The chemical problem at this site is one of mixed character. Aromatic rings and greasy side chains lie among polar and charged groups, on a surface assembled from helices, strands and loops. A binder has to cover the nonpolar parts while finding partners for any polar groups it buries.

Our target is NADH-quinone oxidoreductase subunit C from Cytophagales, possibly just one domain of it: MQFEDIVKLLQEKLKPAVNIETDMGATPQAIIVPAAHIAQICQILQENPSMYFDYLACITALDNGFEAGTLEVIYNLYSISYNFQLMIKVSVTRNKPGEPLPSIPTVSHLWQAANWHEREAYELVGIHFTGHPDLRRILLPVDWEGHPLRTDYVEPASYHGISTYE

We start from a nanobody of 121 residues: QVQLVESGGGLVQAGDSLRLSCAASGLTSSDYWMGWFRQAPGREREFVASIIIDFPFIYGTDSVKGRFAISRDNAKNTMYLQMNSLKPEDTAVYYCAAADLYGYPGSDLYWGQGTQVTVSS

A model of the two together, with the target as the first chain:
């Protein structure tokens, strides 16, 4: 099964409500999906007899900056059984200061590895994963303020002297 | 060296049950993908089921789903395929496979030698 076949199958199963875009310049080639549909799309990819994406290798989150105005989440999926790989990109509007974090549905019910990866993305970039069973920090102290991989992040003045992390 | 040894195959009647076992040795971590494939005479090898830790996946037509179950005893490094209500079309050589998930992009699988399952009508 080729990348184009995967896209065609997804688009047929999601008609007419969801449009799948592609990023042919990505390595591996990627699909671009709306945040609201990521869990539905991942479930199709995992359960479909022709694809069976049974392994989530990682979830990576990025802040694309103020000019782009988006945060991005990248899912690297493998079908070990069929030796396929797929990259999925999700963009969400970057929140303004003081606004709630942008939300993306969790995929932690589909792959156990997503539990840890979503917590890391939440902590470092500041994306809320709706439905995650235990969305809390894992690298920094639980009372740490801010998301270090945001482009506007400023380290606290007390970071080195009065850190709540010890 | 990872080694996989299947057991539990044999000749049975339609409607019978069998439990296949795959004993693994040489695993360097607990983070292995393990799976079952089968190959009937004159057909391509097909995927049956896989498990990562305790996260099982069952693949196949509706006739396979609900009849087969995969499980893993991590203490014994042994994976099981419970096959119920067997049909003549389940006749095949069943292979155990494993992949080391550490540093994985889709590289080589480790394979067992296979165990024959024959279901007479």
């Amino acid at each position: 099964m080729q990348f184009e076949d995967i896209v065609k199958l997804l688009q047929e199963k999601l008609k007419p409500a969801v449009n799948i875009e592609t990023d042919m310049g990505a390595t591996p080639q990627a699909i671009i999906v709306p945040a609201a549909h990521i869990a539905q799309i991942c479930q199709i990819l995992q359960e479909n007899p022709s694809m069976y994406f049974d392994y989530l290798a990682c979830i990576t989150a990025l802040d694309n900056g103020f000019e782009a105005g988006t945060l991005e989440v990248i899912y690297n999926l493998y079908s070990i059984s069929y030796n396929f790989q797929l990259m999925i990109k999700v963009s969400v509007t970057r929140n303004k200061p003081g606004e709630p974090l942008p939300s993306i549905p969790t995929v932690s019910h589909l792959w156990q590895a997503a539990n840890w990866h979503e917590r890391e993305a939440y902590e470092l970039v500041g994306i809320h994963f709706t439905g995650h069973p235990d969305l809390r920090r894992i690298l920094l102290p639980v009372d740490w303020e801010g998301h270090p991989l945001r482009t506007d992040y400023v380290e606290p003045a007390s970071y080195h002297g009065i850190s709540t992390y010890e | 060296q990872v080694q996989l040894v299947e057991s539990g195959g044999g000749l049975v009647q339609a409607g019978d049950s069998l439990r296949l076992s795959c004993a693994a040795s040489g695993l360097t971590s607990s983070d292995y993908w393990m799976g079952w494939f089968r190959q009937a005479p004159g057909r391509e090898r097909e995927f049956v089921a896989s498990i990562i830790i305790d996260f099982p996946f069952i693949y196949g037509t509706d006739s396979v789903k609900g009849r087969f179950a995969i499980s893993r005893d991590n203490a014994k490094n042994t994976m099981y395929l419970q096959m119920n209500s067997l049909k003549p079309e389940d006749t095949a050589v069943y292979y155990c496979a494993a992949a080391d998930l550490y540093g994985y992009p889709g590289s080589d699988l480790y394979w067992g030698q296979g165990t024959q399952v024959t279901v007479s009508s």

Numbering runs sequentially along each chain, not by an antibody scheme. Every structure and outcome here is computed, and none is measured. Each trial modifies the current lead, the best design so far, and every replacement is in the binder.

## Trial 1: W33L

We begin in CDR1 with W33L. The tryptophan hydrogen-bonds to target D54 and rests against target I80 and S81. With W33L, the binder is expected to bind far less tightly, and no reliable pose emerges. Leucine is still greasy, but it lacks the broad ring and its NH donor, and the site probably needs one or both.

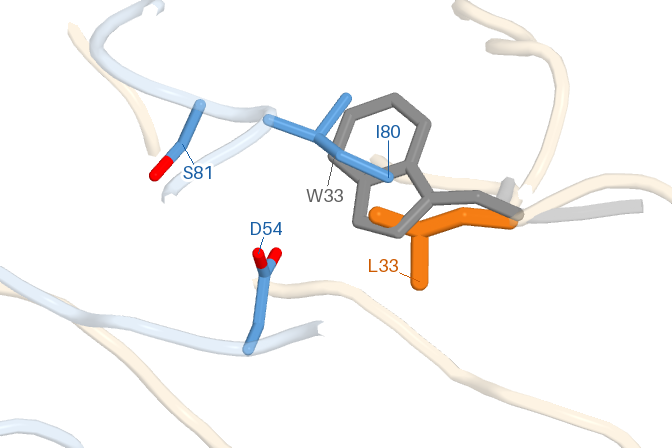
W33L, laid onto the earlier pose, near target D54, I80 and S81, with the old side chain gray, the new one orange and target residues blue. Here and below, any dashes link polar atoms that lie close in one sampled model; the text follows the consensus of the predictions, so the two can differ.

## Trial 2: F57P

In CDR2, F57P replaces a ring that lies against target Q46. Relative to the current lead, F57P is predicted to bind much worse. The complex becomes too uncertain to read. Proline has little reach, and directly after binder P56 it may force the loop into an unsuitable shape.

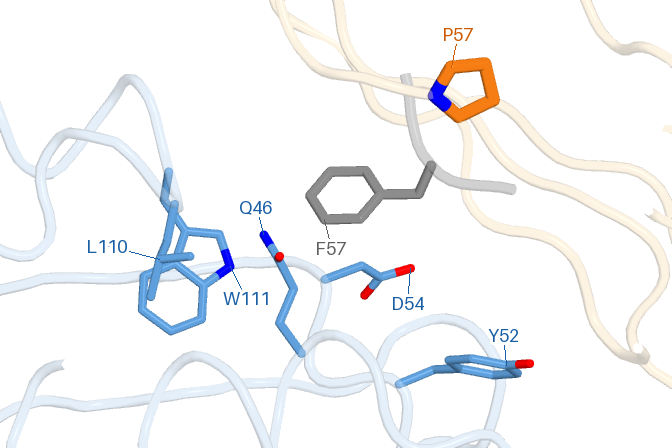
F57P with target Q46, Y52, D54, L110 and W111.

## Trial 3: Y104R and L109E

Now we pair Y104R with L109E in CDR3. The tyrosine meets target Y78 and I80, while the leucine only grazes I80. Swapping in both is predicted to leave a far weaker binder, with no dependable placement. Charges may be unwelcome beside this largely nonpolar patch, though we cannot separate the two effects.

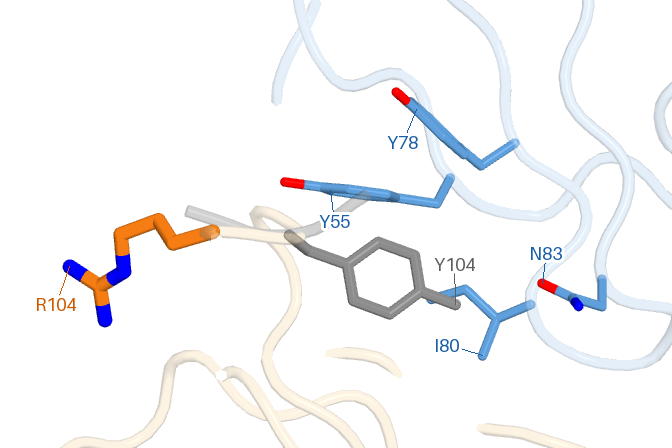
Y104R, laid onto the earlier pose, with target Y55, Y78, I80 and N83.

## Trial 4: F57R and G106P

This trial combines F57R, at the ring beside target Q46, with G106P, at a CDR3 glycine that has no lasting target contact. Together they may render the binder more potent in the prediction, and this becomes the current lead.

R57 keeps the packing on target Q46 and adds a hydrogen bond to it. P106 settles against target Y55, Y78 and I80, while binder S50 loses its hydrogen bond to target D54. Arginine plausibly suits a polar neighbor, and proline may both stiffen the loop and supply nonpolar surface. Neither earns the credit alone.

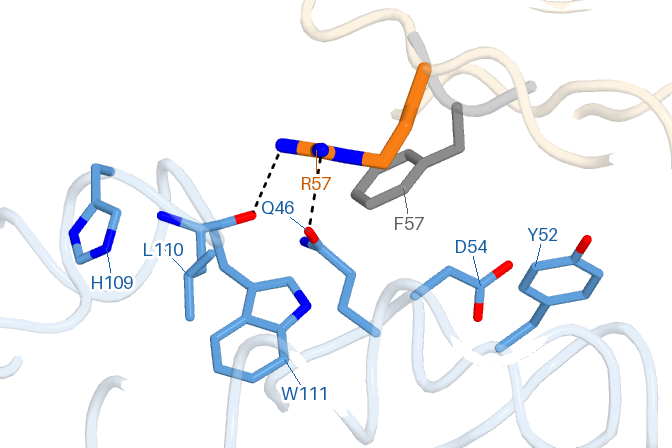
F57R with target Q46, Y52, D54, H109, L110 and W111.

## Trial 5: L109N

L109N changes a leucine that just brushes target I80 and S81. With it, the binder is expected to bind less tightly. The asparagine still skims I80, but binder P106 loses its packing there. Perhaps leucine helps position CDR3, a job that a polar amide does poorly.

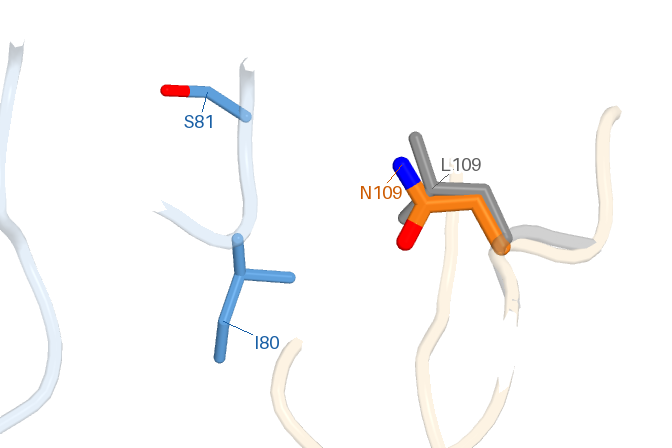
L109N with target I80 and S81.

## Trial 6: P106I and L109A

Next come P106I and L109A. The proline lies against target Y55, Y78 and I80, and the leucine sits at the edge of target I80 and S81. Relative to the current lead, this pair is computed to bind far worse, and it gives no trustworthy pose. Both new residues are nonpolar, so greasiness seems insufficient. The loop may miss proline's constraint, leucine's bulk, or both.

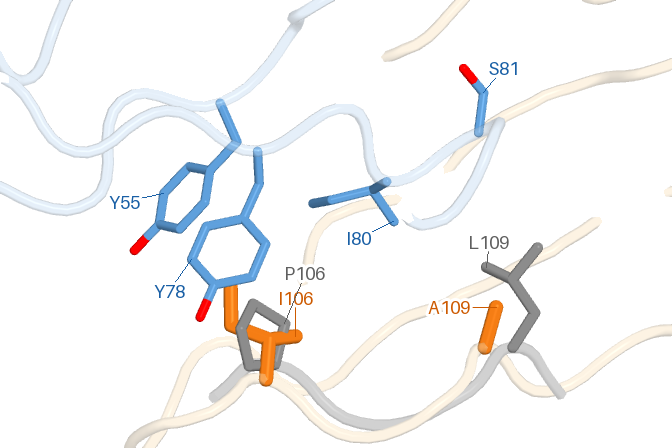
P106I and L109A with target Y55, Y78, I80 and S81.

## Trial 7: A99S

A99S adds a hydroxyl to a CDR3 residue in faint contact with target I80. Swapping it in is predicted to leave an about equally good binder. Serine makes the same faint contact, so the hydroxyl apparently neither helps nor intrudes. We keep the alanine.

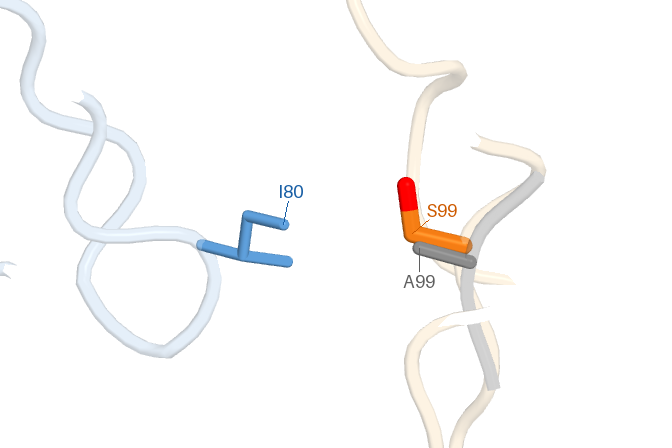
A99S beside target I80.

## Trial 8: W33I and Y104S

Here we make W33I and Y104S. The tryptophan hydrogen-bonds to target D54 and covers D54, I80 and S81, while the tyrosine both packs and hydrogen-bonds with target Y78. The pair may render the binder far less potent, as the prediction finds no convincing pose. Two large rings vanish together, so blame cannot be divided, but the result echoes W33L.

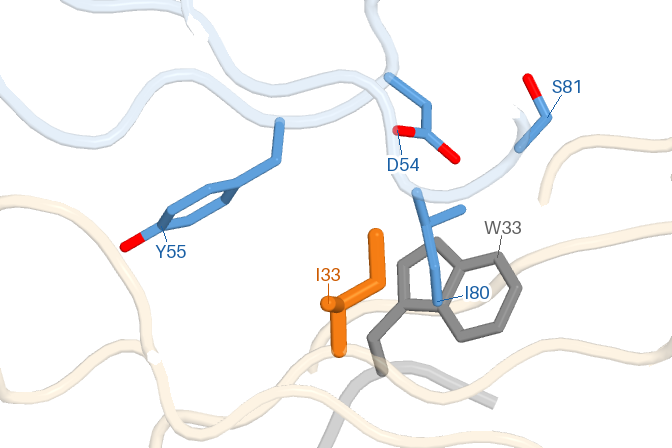
W33I with target D54, Y55, I80 and S81.

## Trial 9: L101G

L101G removes a CDR3 side chain that leans on target Y55. With L101G, the binder is expected to bind much less tightly, and its position is unresolved. Glycine probably leaves the tyrosine ring uncovered and loosens the loop as well.

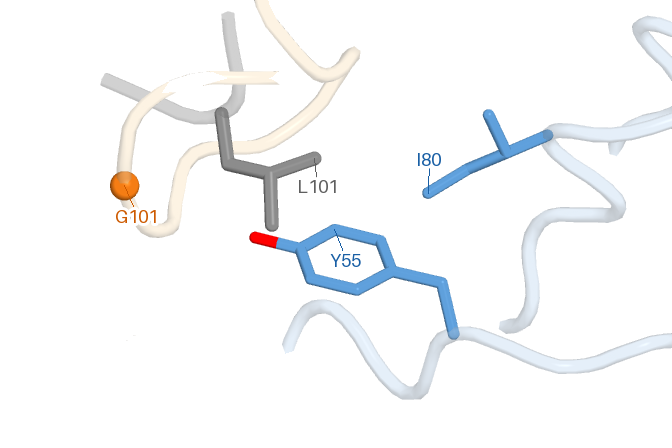
L101G with target Y55 and I80.

## Trial 10: P106R

P106R alone changes the proline set against target Y55, Y78 and I80. Relative to the current lead, it is predicted to bind worse. Arginine finds no stable contact, although binder Y104 picks up target I80. This spot seems to prefer a compact, rigid ring to a long, charged chain.

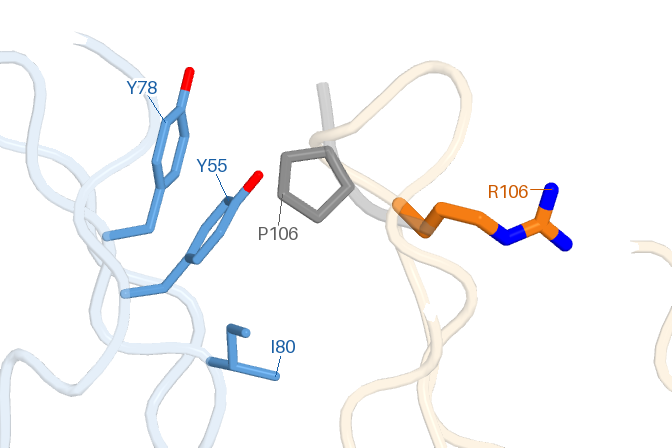
P106R with target Y55, Y78 and I80.

## Trial 11: S50V

In CDR2, S50V replaces a serine that now only grazes target D54. Swapping it in is predicted to leave a far weaker binder, without a credible pose. So light a contact hardly explains this. Valine may crowd its neighbors, or deprive the nearby carboxylate of polar surroundings.

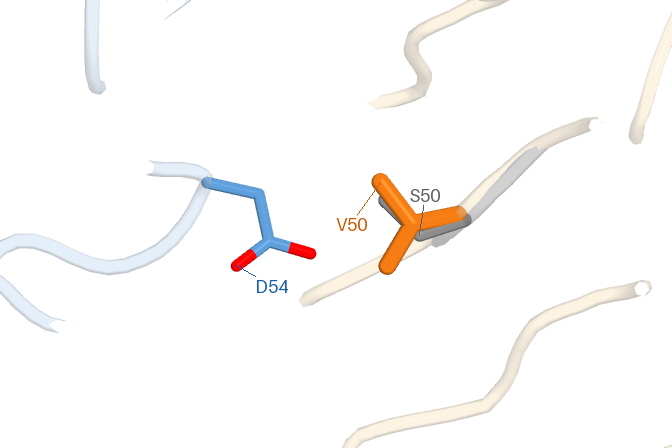
S50V, laid onto the earlier pose, beside target D54.

## Trial 12: P105V

P105V changes the CDR3 proline just before binder P106, a residue that rests on target Y78. In the prediction, it may render the binder about equally potent. Valine holds no steady contact, and binder P106 loses target Y55 and I80, while binder Y104 gains I80. The loop may be compensating by repacking. The proline stays.

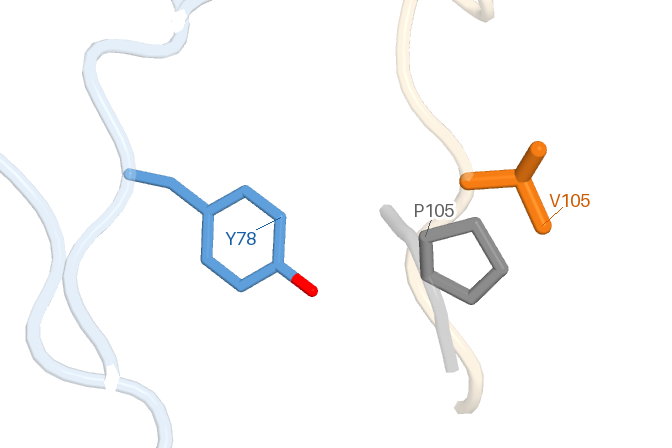
P105V beside target Y78.

## Trial 13: P56G

P56G alters a CDR2 proline with no persistent target contact. With P56G, the binder is expected to bind more tightly, and we have a new current lead.

Glycine makes no steady contact either, but the interface shifts. Binder D54 now packs against target W111 and hydrogen-bonds to the backbone of target Q112, and binder F47 reaches target Y82. Meanwhile, packing is lost between binder W33 and target D54, binder F37 and target S81, and binder I52 and target Y55. A freer backbone probably lets CDR2 settle more favorably.

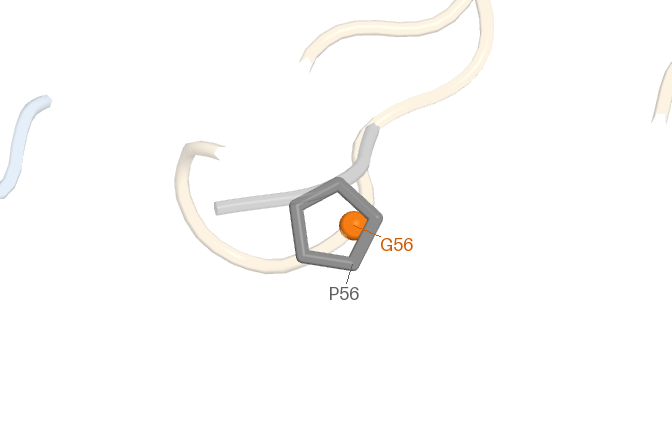
P56G, with no target residue close enough to be drawn.

## Trial 14: S50A and L109F

We now pair S50A with L109F. The serine brushes target D54 and S81, and the leucine brushes target I80. Relative to the current lead, the pair is expected to bind worse.

Alanine keeps only the touch on S81, while phenylalanine packs properly against I80. Binder D62 gains target P49, and binder Y104 gains target P28 and a hydrogen bond to the target's L77 backbone. These gains do not explain the decline. The missing hydroxyl or the larger ring could be responsible.

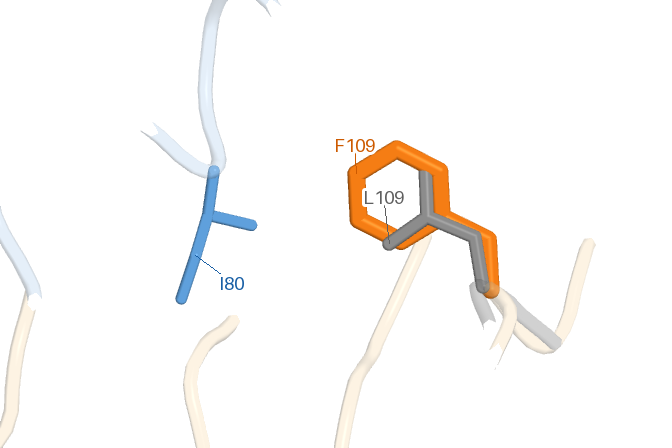
L109F beside target I80.

## Trial 15: F55Y

F55Y adds a hydroxyl to the CDR2 ring lying along target H109, L110, W111 and Q112. Swapping it in is predicted to leave a binder of about the same strength. The packing survives, and the tyrosine hydrogen-bonds to the target's S108 backbone. Binder D62 also meets target P49, and binder K65 hydrogen-bonds to target Y52. The new bonds may merely repay the cost of shedding water. Phenylalanine stays.

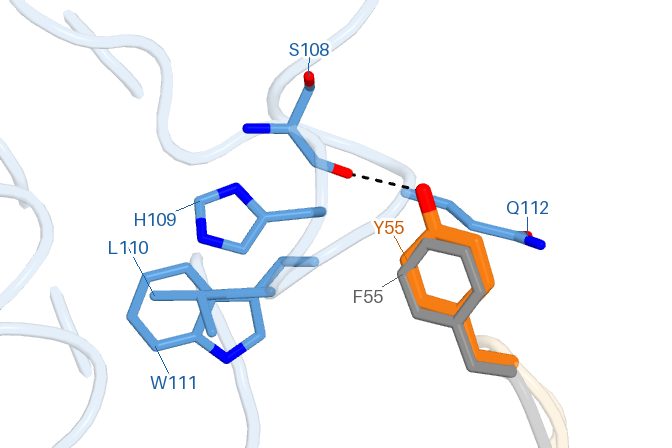
F55Y with target S108, H109, L110, W111 and Q112.

## Trial 16: F55H and L101I

F55H changes that same ring along target H109 to Q112, and L101I changes the leucine against target Y55 and I80. Together they may render the binder less potent in the prediction.

Histidine makes only glancing contacts. Isoleucine keeps target Y55 and adds a backbone hydrogen bond to it, but loses I80. Binder R57 trades its hydrogen bonds to the target's H109 and L110 backbone for a hydrogen bond to target Q46 and a salt bridge with target E47. The smaller, more polar ring may fit poorly, though isoleucine could share the blame.

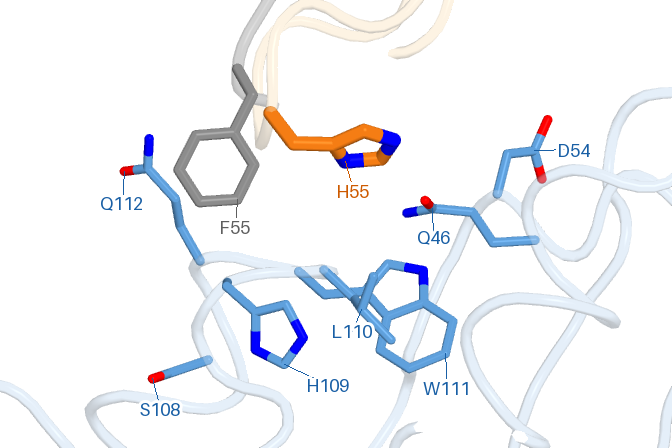
F55H with target Q46, D54 and S108 through Q112.

## Trial 17: I53T

I53T replaces a CDR2 isoleucine that has no regular contact with the target. With I53T, the binder is expected to bind more tightly, and it becomes the current lead. Threonine also stays clear of the target, but neighboring binder I52 now packs against target D54. The contacts explain little, though a smaller, more polar residue may help the loop sit comfortably.

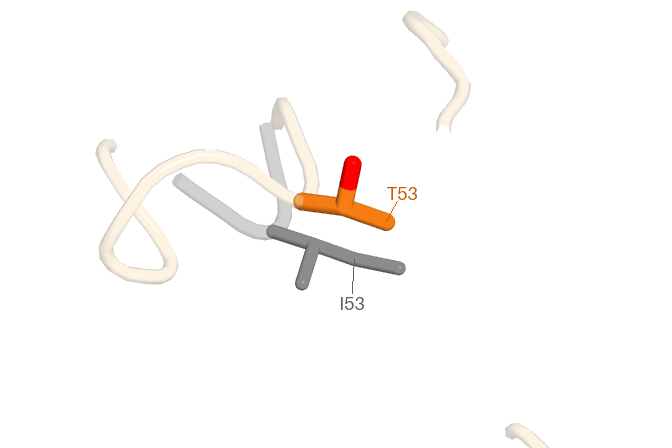
I53T, with no target residue close enough to be drawn.

## What the target asks of a binder

The best design carries I53T, P56G, F57R and G106P. It is predicted to bind far better than the starting nanobody, with a confidently modelled interface: QVQLVESGGGLVQAGDSLRLSCAASGLTSSDYWMGWFRQAPGREREFVASIITDFGRIYGTDSVKGRFAISRDNAKNTMYLQMNSLKPEDTAVYYCAAADLYGYPPSDLYWGQGTQVTVSS

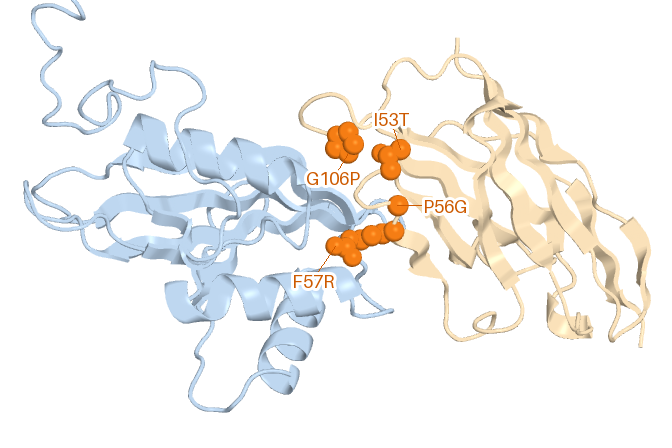
The whole final complex, with the target pale blue, the binder pale orange and side chains that differ from the start as orange spheres.

At the center, the predictions favor binder W33, a broad ring that donates a hydrogen bond to target D54 and covers target I80 and S81. Binder F47 and Y59 add aromatic packing around target Y52.

In CDR3, they favor nonpolar and ring-shaped side chains against target Y55 and Y78: leucine at 101, proline at 106, and tyrosine at 104, which in the final design also hydrogen-bonds to target N76. Positions 99 and 105 tolerate the modest replacements tried.

In CDR2, they favor phenylalanine or tyrosine at 55, along target H109 to Q112, with binder D54 and R57 hydrogen-bonding to that stretch's backbone. Glycine at 56 and threonine at 53 seem to help indirectly.

The predictions argue against shrinking W33 or L101, and against proline at 57 or arginine at 106. They also favor keeping S50 and L109, despite their light contacts. Added contacts alone do not guarantee better predicted binding here, and the residues that shape the loops deserve as much care as those that touch the target.